# Mutating a nanobody against succinyl-diaminopimelate desuccinylase

The target is succinyl-diaminopimelate desuccinylase from Reinekea.

Target sequence: MSNAPDIEIYIQELSTDRAIAWLESIFSEVKVAQKKKGMPKKAQPLTINWQGATIPAVVFEDVVPGFTSIWLDSPSLPWSDDRECASAAAQFLDLTVRVTAGSWQQDDNGDAWIEVLPNGSTHEISWKTD

Starting nanobody, numbered sequentially along the chain: QVQLVESGGGLVQPGGSLRLSCAASGFSIRYYGMNWVRQPPGKGLEWVSGIEPLGDKATYADSVEGRFTIIRDNDKKMVYLQMTSLKTEDTAVYYCAREGDFFDDSDDPELWVEGQGTQVTVSS

A model of the two together, with the target as the first chain:
């Protein structure tokens, strides 16, 4: 019934170039988009053309120190949720990935996260990202 | 499922303070412009304040500038409106609104009002 309209994952120490290369391995066309006024310097907007649709995305280095977020704004992605996406990213990139537990649970505690390791194992953590 | 739920309204005297909350679920608020709009009794919606996607830049309607502060907490998926020096003219139902299109960078982007709102009544 309910589907999130977007996916957001946080990847340890990921460069924008590696993020784009990973996305290019999945989607048929990934383009660097022009930055909007006021956008943070380390945020790189992208457009992804996929199955006839344009999907906005952002790669944001050091959104939290040491972590890069990847955000994809579409209900029509290869993954049903953040955790599936995180598992794919962790395996492909060989990097630790984090997602909020609130994204998967309708829970107002923003400190609860799921950490996904490259080998597919997961565990809950408490992570303050302010 | 995308939801915006407003709370924190109430009855307050002129000059008082109130903090409104907007709980978002089903999406990551970091990537959307988030706004407050209000509907005074018998009137249409008027824009109050907004905060740009990805950053902290906030803007305000002239009538509230200096008195209201919009705050976004991306991890908790919360947007707040801290109101001070309240006036009877601030009486309204307040709604949290999300910008509907990430690529729309016009000065007047489409806003999606999805919540039931929260009533603020400023009366002596």
């Amino acid at each position: 019934m309910s589907n999130a309209p977007d996916i957001e994952i946080y990847i340890q120490e990921l460069s924008t170039d590696r993020a784009i290369a990973w996305l290019e391995s999945i989607f048929s066309e990934v383009k660097v988009a022009q930055k909007k006024k006021g956008m943070p310097k380390k945020a790189q907007p992208l457009t992804i053309n996929w199955q006839g649709a344009t999907i906005p995305a952002v790669v944001f280095e050091d959104v939290v120190p040491g972590f890069t977020s990847i955000w994809l704004d579409s209900p029509s992605l290869p993954w049903s949720d953040d955790r599936e996406c995180a598992s794919a990213a962790a395996q492909f990139l060989d990097l630790t990935v984090r997602v909020t537990a609130g994204s998967w649970q309708q829970d107002d505690n923003g400190d609860a996260w799921i950490e996904v390791l490259p080998n597919g194992s997961t565990h809950e953590i408490s992570w303050k990202t302010d | 499922q995308v939801q915006l739920v407003e709370s924190g309204g109430g009855l307050v005297q002129p000059g008082g303070s109130l903090r409104l909350s907007c709980a978002a679920s089903g999406f990551s608020i970091r990537y959307y412009g988030m706004n407050w709009v209000r509907q005074p009794p018998g009137k249409g919606l008027e824009w109050v304040s907004g905060i740009e996607p990805l950053g902290d830049k906030a803007t305000y309607a002239d009538s509230v500038e200096g008195r209201f502060t919009i705050i976004r907490d991306n991890d908790k998926k919360m947007v707040y409106l801290q109101m001070t020096s309240l006036k009877t003219e601030d009486t309204a139902v307040y709604y949290c609104a999300r910008e509907g299109d990430f690529f729309d960078d016009s000065d007047d982007p489409e806003l999606w009002v999805e919540g039931q709102g929260t009533q603020v009544t400023v009366s002596s």

Every structure and binding outcome here is a prediction from a modelled interface, not a measurement.

## Y31K/F103I

Problem: The binder's Tyr31 hydrogen-bonds to target Glu8 and Ser69 and lies against Val58 and Trp71, while its Phe103 touches target Thr54 and Pro56. Can lysine and isoleucine replace these rings?

Solution: The variant is predicted to be strongly deleterious, and the starting nanobody remains the working design. No reliable binding pose emerges. Lost aromatic packing is a plausible cause, but the mutations cannot be judged separately.

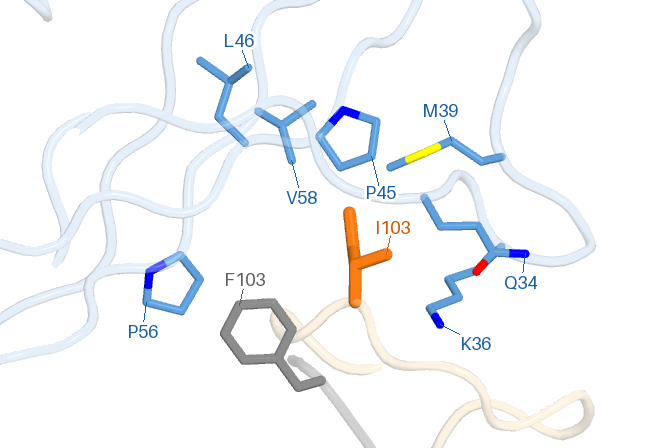
F103I near target Lys36, Met39, Pro45 and Pro56, with the old side chain gray, the new one orange and target residues blue. Here and below, any dashes link polar atoms that lie close in one sampled model; the discussion ignores those that don't recur across predictions.

## Y32H

Problem: The binder's Tyr32 rests on target Trp71 and hydrogen-bonds to Asp73. What happens with a smaller ring?

Solution: Y32H is expected to enhance affinity and joins the working design. His32 keeps the Trp71 contact and gives up the bond to Asp73. A compact ring may fit better beside the tryptophan, and the hydrogen bond appears dispensable.

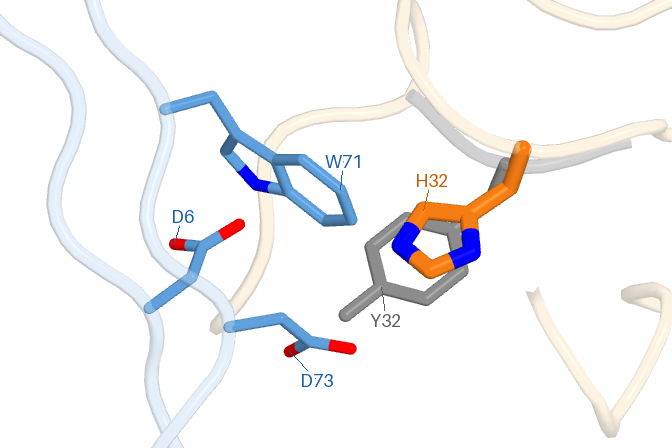
Y32H with target Asp6, Trp71 and Asp73.

## A58T

Problem: The binder's Ala58 has no lasting contact with the target. Does a threonine here matter?

Solution: The mutation is predicted to be helpful, so the working design becomes Y32H/A58T. Thr58 makes no stable contact either, but other binder residues rearrange. Asp101 gains a salt bridge to target Lys36, Phe103 moves from target Pro56 to Met39 and Pro40, and Leu54 leaves Met39. The benefit is presumably indirect, and the contacts do not show how threonine brings it about.

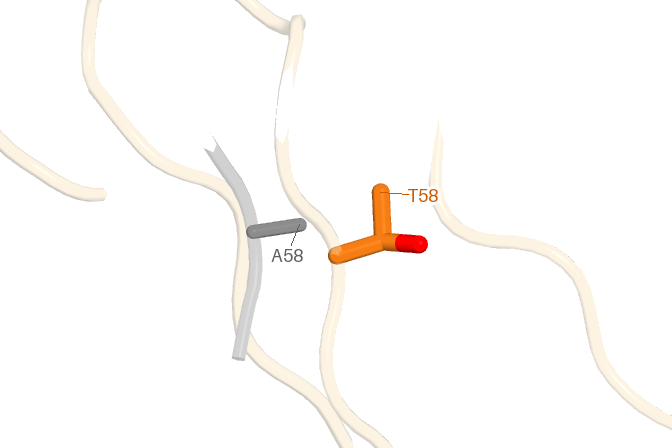
A58T, with no target residue close enough to be drawn.

## H32R

Problem: The binder's His32 lies against target Trp71, with acidic Asp73 nearby. How does a positively charged arginine fare?

Solution: This variant is inferior by the score, and histidine stays. Arg32 forms a salt bridge with Asp73 but leaves Trp71. The pose shifts, breaking the bridge from binder Asp101 to target Lys36 and drawing binder Phe103 away from target Met39 and Pro40. The new charge pair probably does not repay those losses.

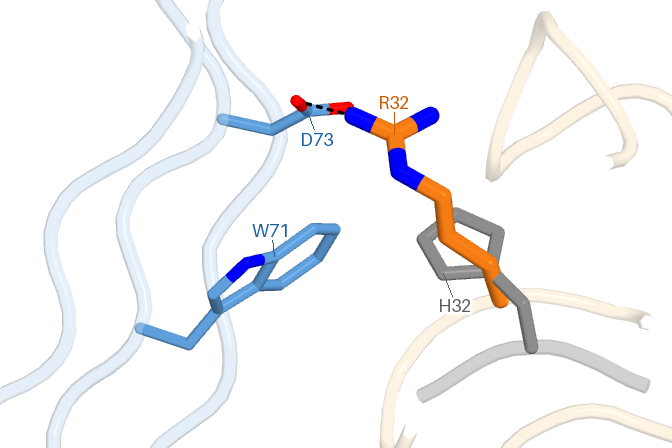
H32R with target Trp71 and Asp73.

## H32Y/W112D

Problem: The binder's His32 touches target Trp71, and its Trp112 touches target Met1. What follows from restoring Tyr32 while replacing Trp112 with aspartate?

Solution: The pair is expected to reduce affinity sharply and is set aside. The nanobody cannot be placed on the target with confidence. Since the starting design has a defined pose with Tyr32, suspicion falls on W112D, which may remove support for the binder's own loop, although no variant tests it alone.

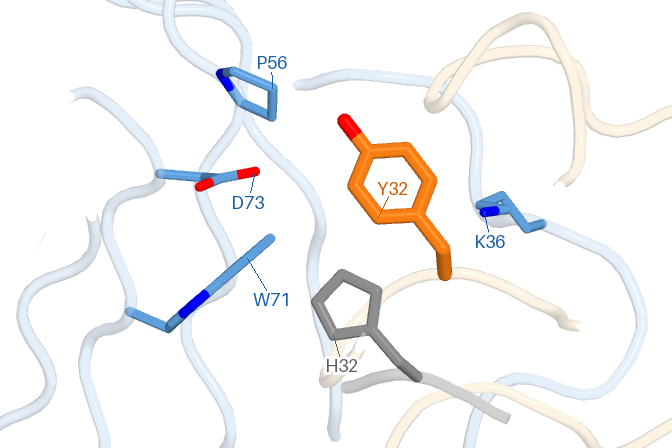
H32Y with target Lys36, Pro56, Trp71 and Asp73.

## S28Y/L54Y

Problem: The binder's Ser28 hydrogen-bonds to target Glu8 and, through its backbone, to Asp6. Its Leu54 sits against target Pro40. What do two tyrosines do here?

Solution: They are predicted to be harmful together, and neither is kept. Tyr28 retains the backbone bond, leans on Asp6 and Glu8, and hydrogen-bonds to target Asp82 in place of Glu8. Tyr54 spreads over target Met39, Pro40 and Phe60. However, the pose moves: binder Arg30 leaves target Val63, and binder Tyr31 loses its bond to target Ser69. The added bulk seems to gain local contacts at the expense of the wider fit.

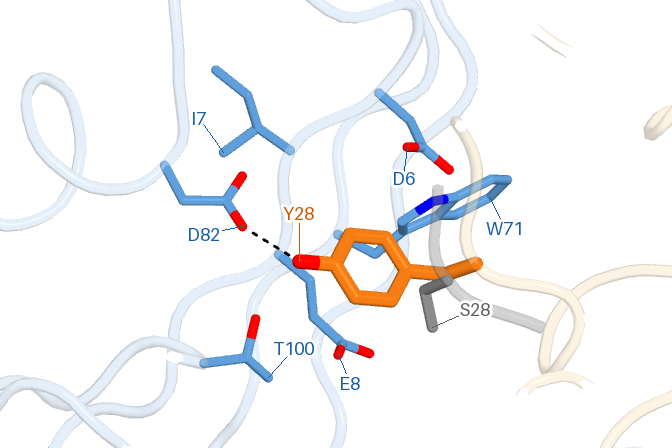
S28Y with target Asp6, Glu8, Trp71 and Asp82.

## F103D/D105Q

Problem: The binder's Phe103 rests on target Met39 and Pro40. Its Asp105 touches target Lys37 and hydrogen-bonds to that residue's backbone. Does this lysine-rich loop suit aspartate at 103 and glutamine at 105?

Solution: The variant is far inferior by the score and is dropped. With no dependable pose, its contacts are unknown. Methionine and proline offer a nonpolar surface despite the neighbouring lysines, so aspartate is probably a poor match. The share of D105Q is unclear.

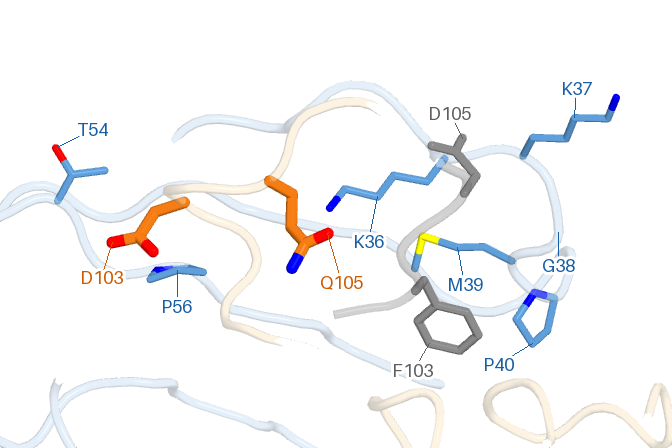
F103D/D105Q laid onto the working design's pose, near target Lys36, Lys37, Met39 and Pro40.

## H32R/G100K

Problem: The binder's His32 contacts target Trp71, whereas its Gly100 has no regular partner on the target. What if both become positively charged?

Solution: A large reduction in affinity is expected, so the working design stands. As with H32R alone, Arg32 trades Trp71 for a salt bridge to target Asp73, and the same contacts change as the pose shifts. Lys100 finds no steady partner. It appears to add a cost alongside Arg32, which the contacts do not explain.

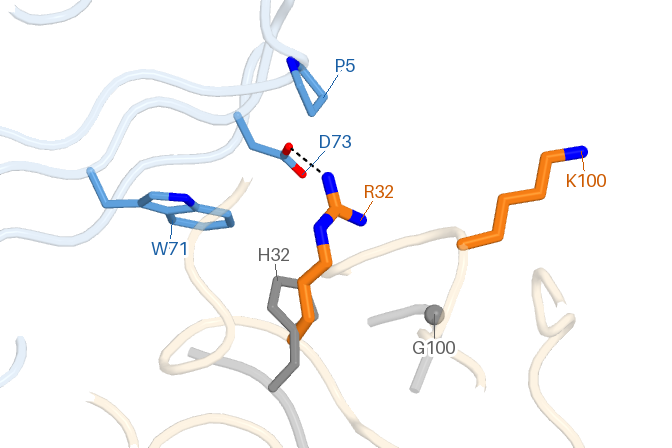
H32R/G100K with target Pro5, Trp71 and Asp73.

## R30K/Y31R

Problem: The binder's Arg30 forms a salt bridge with target Glu8, hydrogen-bonds to Tyr10 and touches Val63. Its Tyr31 bonds to target Glu8 and Ser69 and covers Val58 and Trp71. Can lysine and arginine serve around this glutamate?

Solution: The combination is predicted to be very harmful and is not adopted. No convincing complex is modelled. Lysine likely cannot reproduce arginine's hydrogen-bond geometry, and Arg31 would bring charge onto a nonpolar patch. Either or both could be responsible.

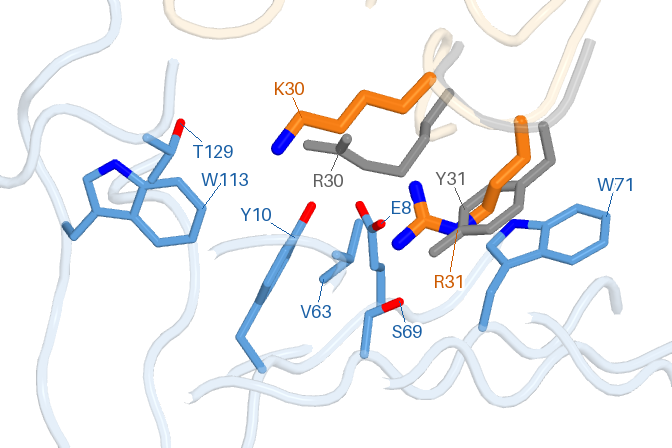
R30K/Y31R laid onto the working design's pose, near target Glu8, Tyr10, Val63, Ser69 and Trp71.

## F103R

Problem: The ring of binder Phe103 meets target Met39 and Pro40. Can the long side chain of arginine do the same job?

Solution: This single mutation is predicted to be strongly deleterious, and Phe103 stays. The binding pose becomes uncertain. Arginine's charged tip probably suits the nonpolar surface poorly, and nearby target lysines may repel it.

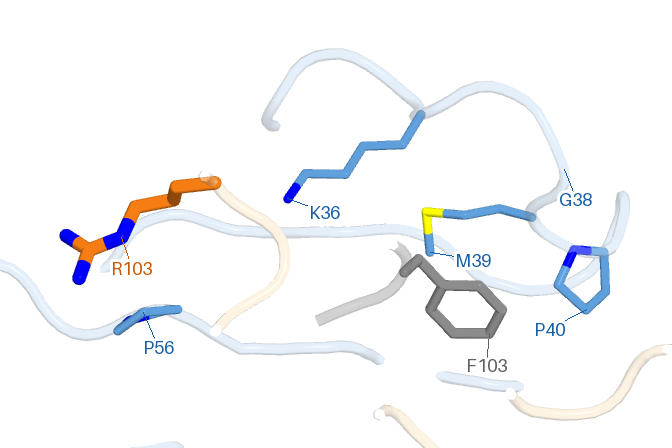
F103R laid onto the working design's pose, near target Lys36, Met39, Pro40 and Pro56.

## Y31N/D105S

Problem: The binder's Tyr31 engages target Glu8, Ser69, Val58 and Trp71, and its Asp105 holds the backbone of target Lys37. How do the smaller polar residues asparagine and serine compare?

Solution: They are far inferior by the score, leaving the working design unchanged. No trustworthy pose is found. Asparagine can form hydrogen bonds but lacks tyrosine's reach and broad ring, which may explain the result, though D105S could contribute.

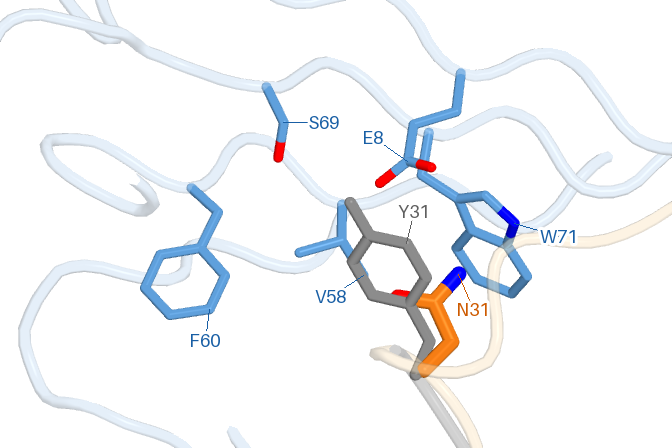
Y31N laid onto the working design's pose, near target Glu8, Val58, Phe60, Ser69 and Trp71.

## F103D

Problem: The binder's Phe103 lies on target Met39 and Pro40, close to Lys36. What does aspartate do when Asp105 is left in place?

Solution: F103D alone is expected to reduce affinity greatly and is discarded. The modelled nanobody has no well-defined placement. Both charges fare badly here, suggesting that the position needs hydrophobic packing more than a charge partner.

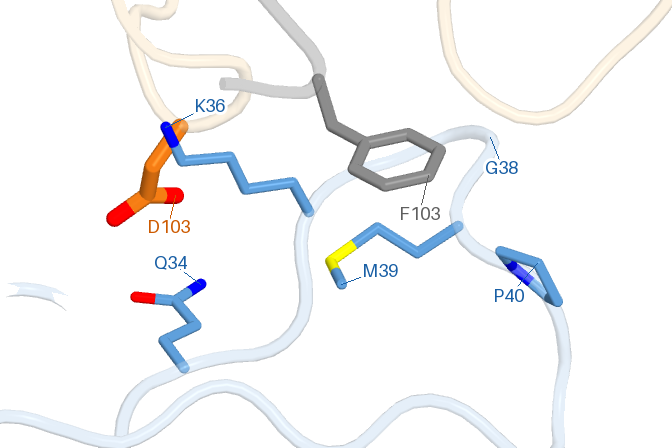
F103D laid onto the working design's pose, near target Gln34, Lys36, Met39 and Pro40.

## D101L/F102G

Problem: The binder's Asp101 forms a salt bridge with target Lys36. Its Phe102 makes a backbone hydrogen bond to that lysine and nestles among target Lys36, Pro45, Pro56, Val58 and Trp71. What is the effect of leucine and glycine?

Solution: The variant is predicted to be severely harmful and is not carried forward. It yields no credible pose. Glycine probably leaves a hydrophobic hollow unfilled and loosens the loop, while leucine cannot form the salt bridge. Their separate costs are unknown.

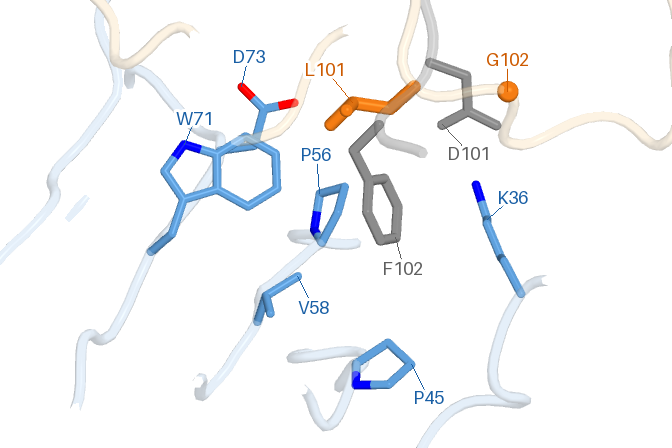
D101L/F102G laid onto the working design's pose, near target Lys36, Pro45, Pro56, Val58 and Trp71.

## G26T/G100K

Problem: The binder's Gly26 only grazes target Pro5 and Asp6, and its Gly100 makes no persistent target contact. What happens when they become threonine and lysine?

Solution: The pair is predicted to be beneficial, and both mutations enter the working design. Thr26 settles against Pro5, while Lys100 has no stable target partner. Elsewhere, binder Asp75 gains contact with target Trp113, and binder Trp112 and Glu114 leave target Met1. The packing at Pro5 may help, but neither mutation can be credited alone. Since G100K also appears in an inferior variant with Arg32, its effect may depend on its neighbours.

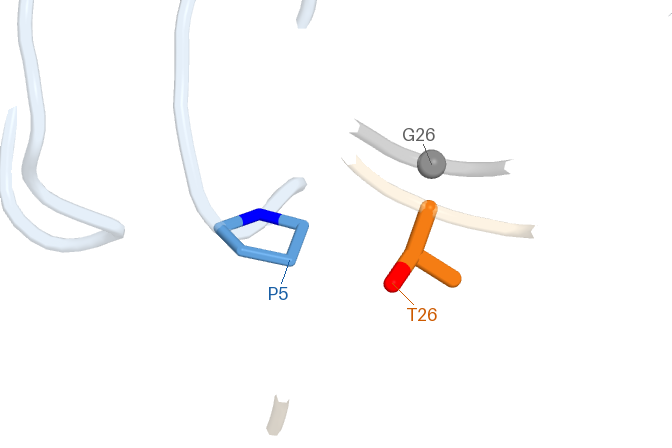
G26T with target Pro5.

## Y31D

Problem: The binder's Tyr31 still hydrogen-bonds to target Glu8 and Ser69, with its ring against Val58 and Trp71. Can aspartate take its place?

Solution: Y31D is expected to reduce affinity steeply, so tyrosine is retained. The prediction settles on no reliable pose. Aspartate removes the ring and would put a negative charge near Glu8, probably adding repulsion to lost packing. This agrees with the poor showing of every other variant that replaces Tyr31.

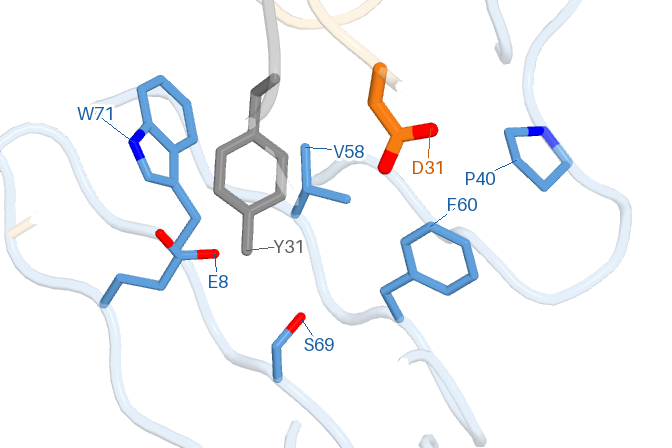
Y31D with target Glu8, Val58, Phe60, Ser69 and Trp71.

## G26T/Y32H/A58T/G100K

The best design carries these four mutations. It is far superior to the start by the score, and its interface is predicted with moderate confidence.

Final sequence: QVQLVESGGGLVQPGGSLRLSCAASTFSIRYHGMNWVRQPPGKGLEWVSGIEPLGDKTTYADSVEGRFTIIRDNDKKMVYLQMTSLKTEDTAVYYCAREKDFFDDSDDPELWVEGQGTQVTVSS

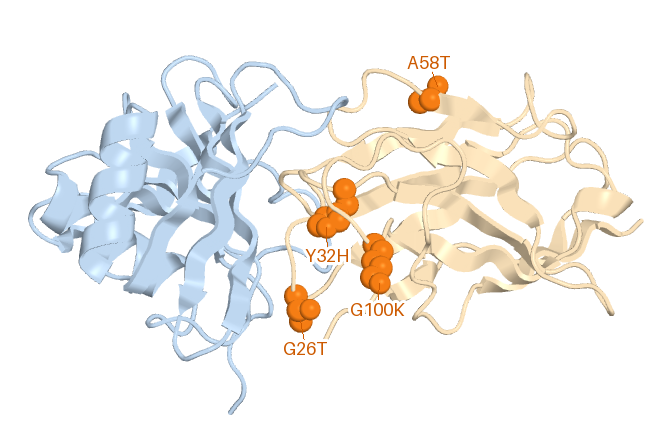
The whole final complex, with the target pale blue, the binder pale orange and the side chains of G26T/Y32H/A58T/G100K as orange spheres.

## What this target wants from a binder

The predictions favor aromatic side chains on the target's nonpolar patches. Binder Tyr31 covers target Val58 and Trp71 while bonding to Glu8 and Ser69, and binder Phe103 covers target Met39 and Pro40. Single mutations support the importance of both. Binder Phe102, among target Pro45, Val58 and Trp71, and binder Arg30, paired with target Glu8 and Tyr10, also look worth keeping, although that evidence comes from double mutations.

Around this core, the predictions favor modest side chains on the binder: histidine at 32 against target Trp71, threonine at 58 despite its lack of direct contact, and, less certainly, serine at 28 by target Glu8 and threonine at 26 by target Pro5.

They disfavor charged residues at binder positions 31 and 103, arginine at 32, the bulky tyrosine pair at 28 and 54, and possibly aspartate at 112. In these models, a new salt bridge or extra packing does not pay when it comes with a shifted pose and the loss of established contacts.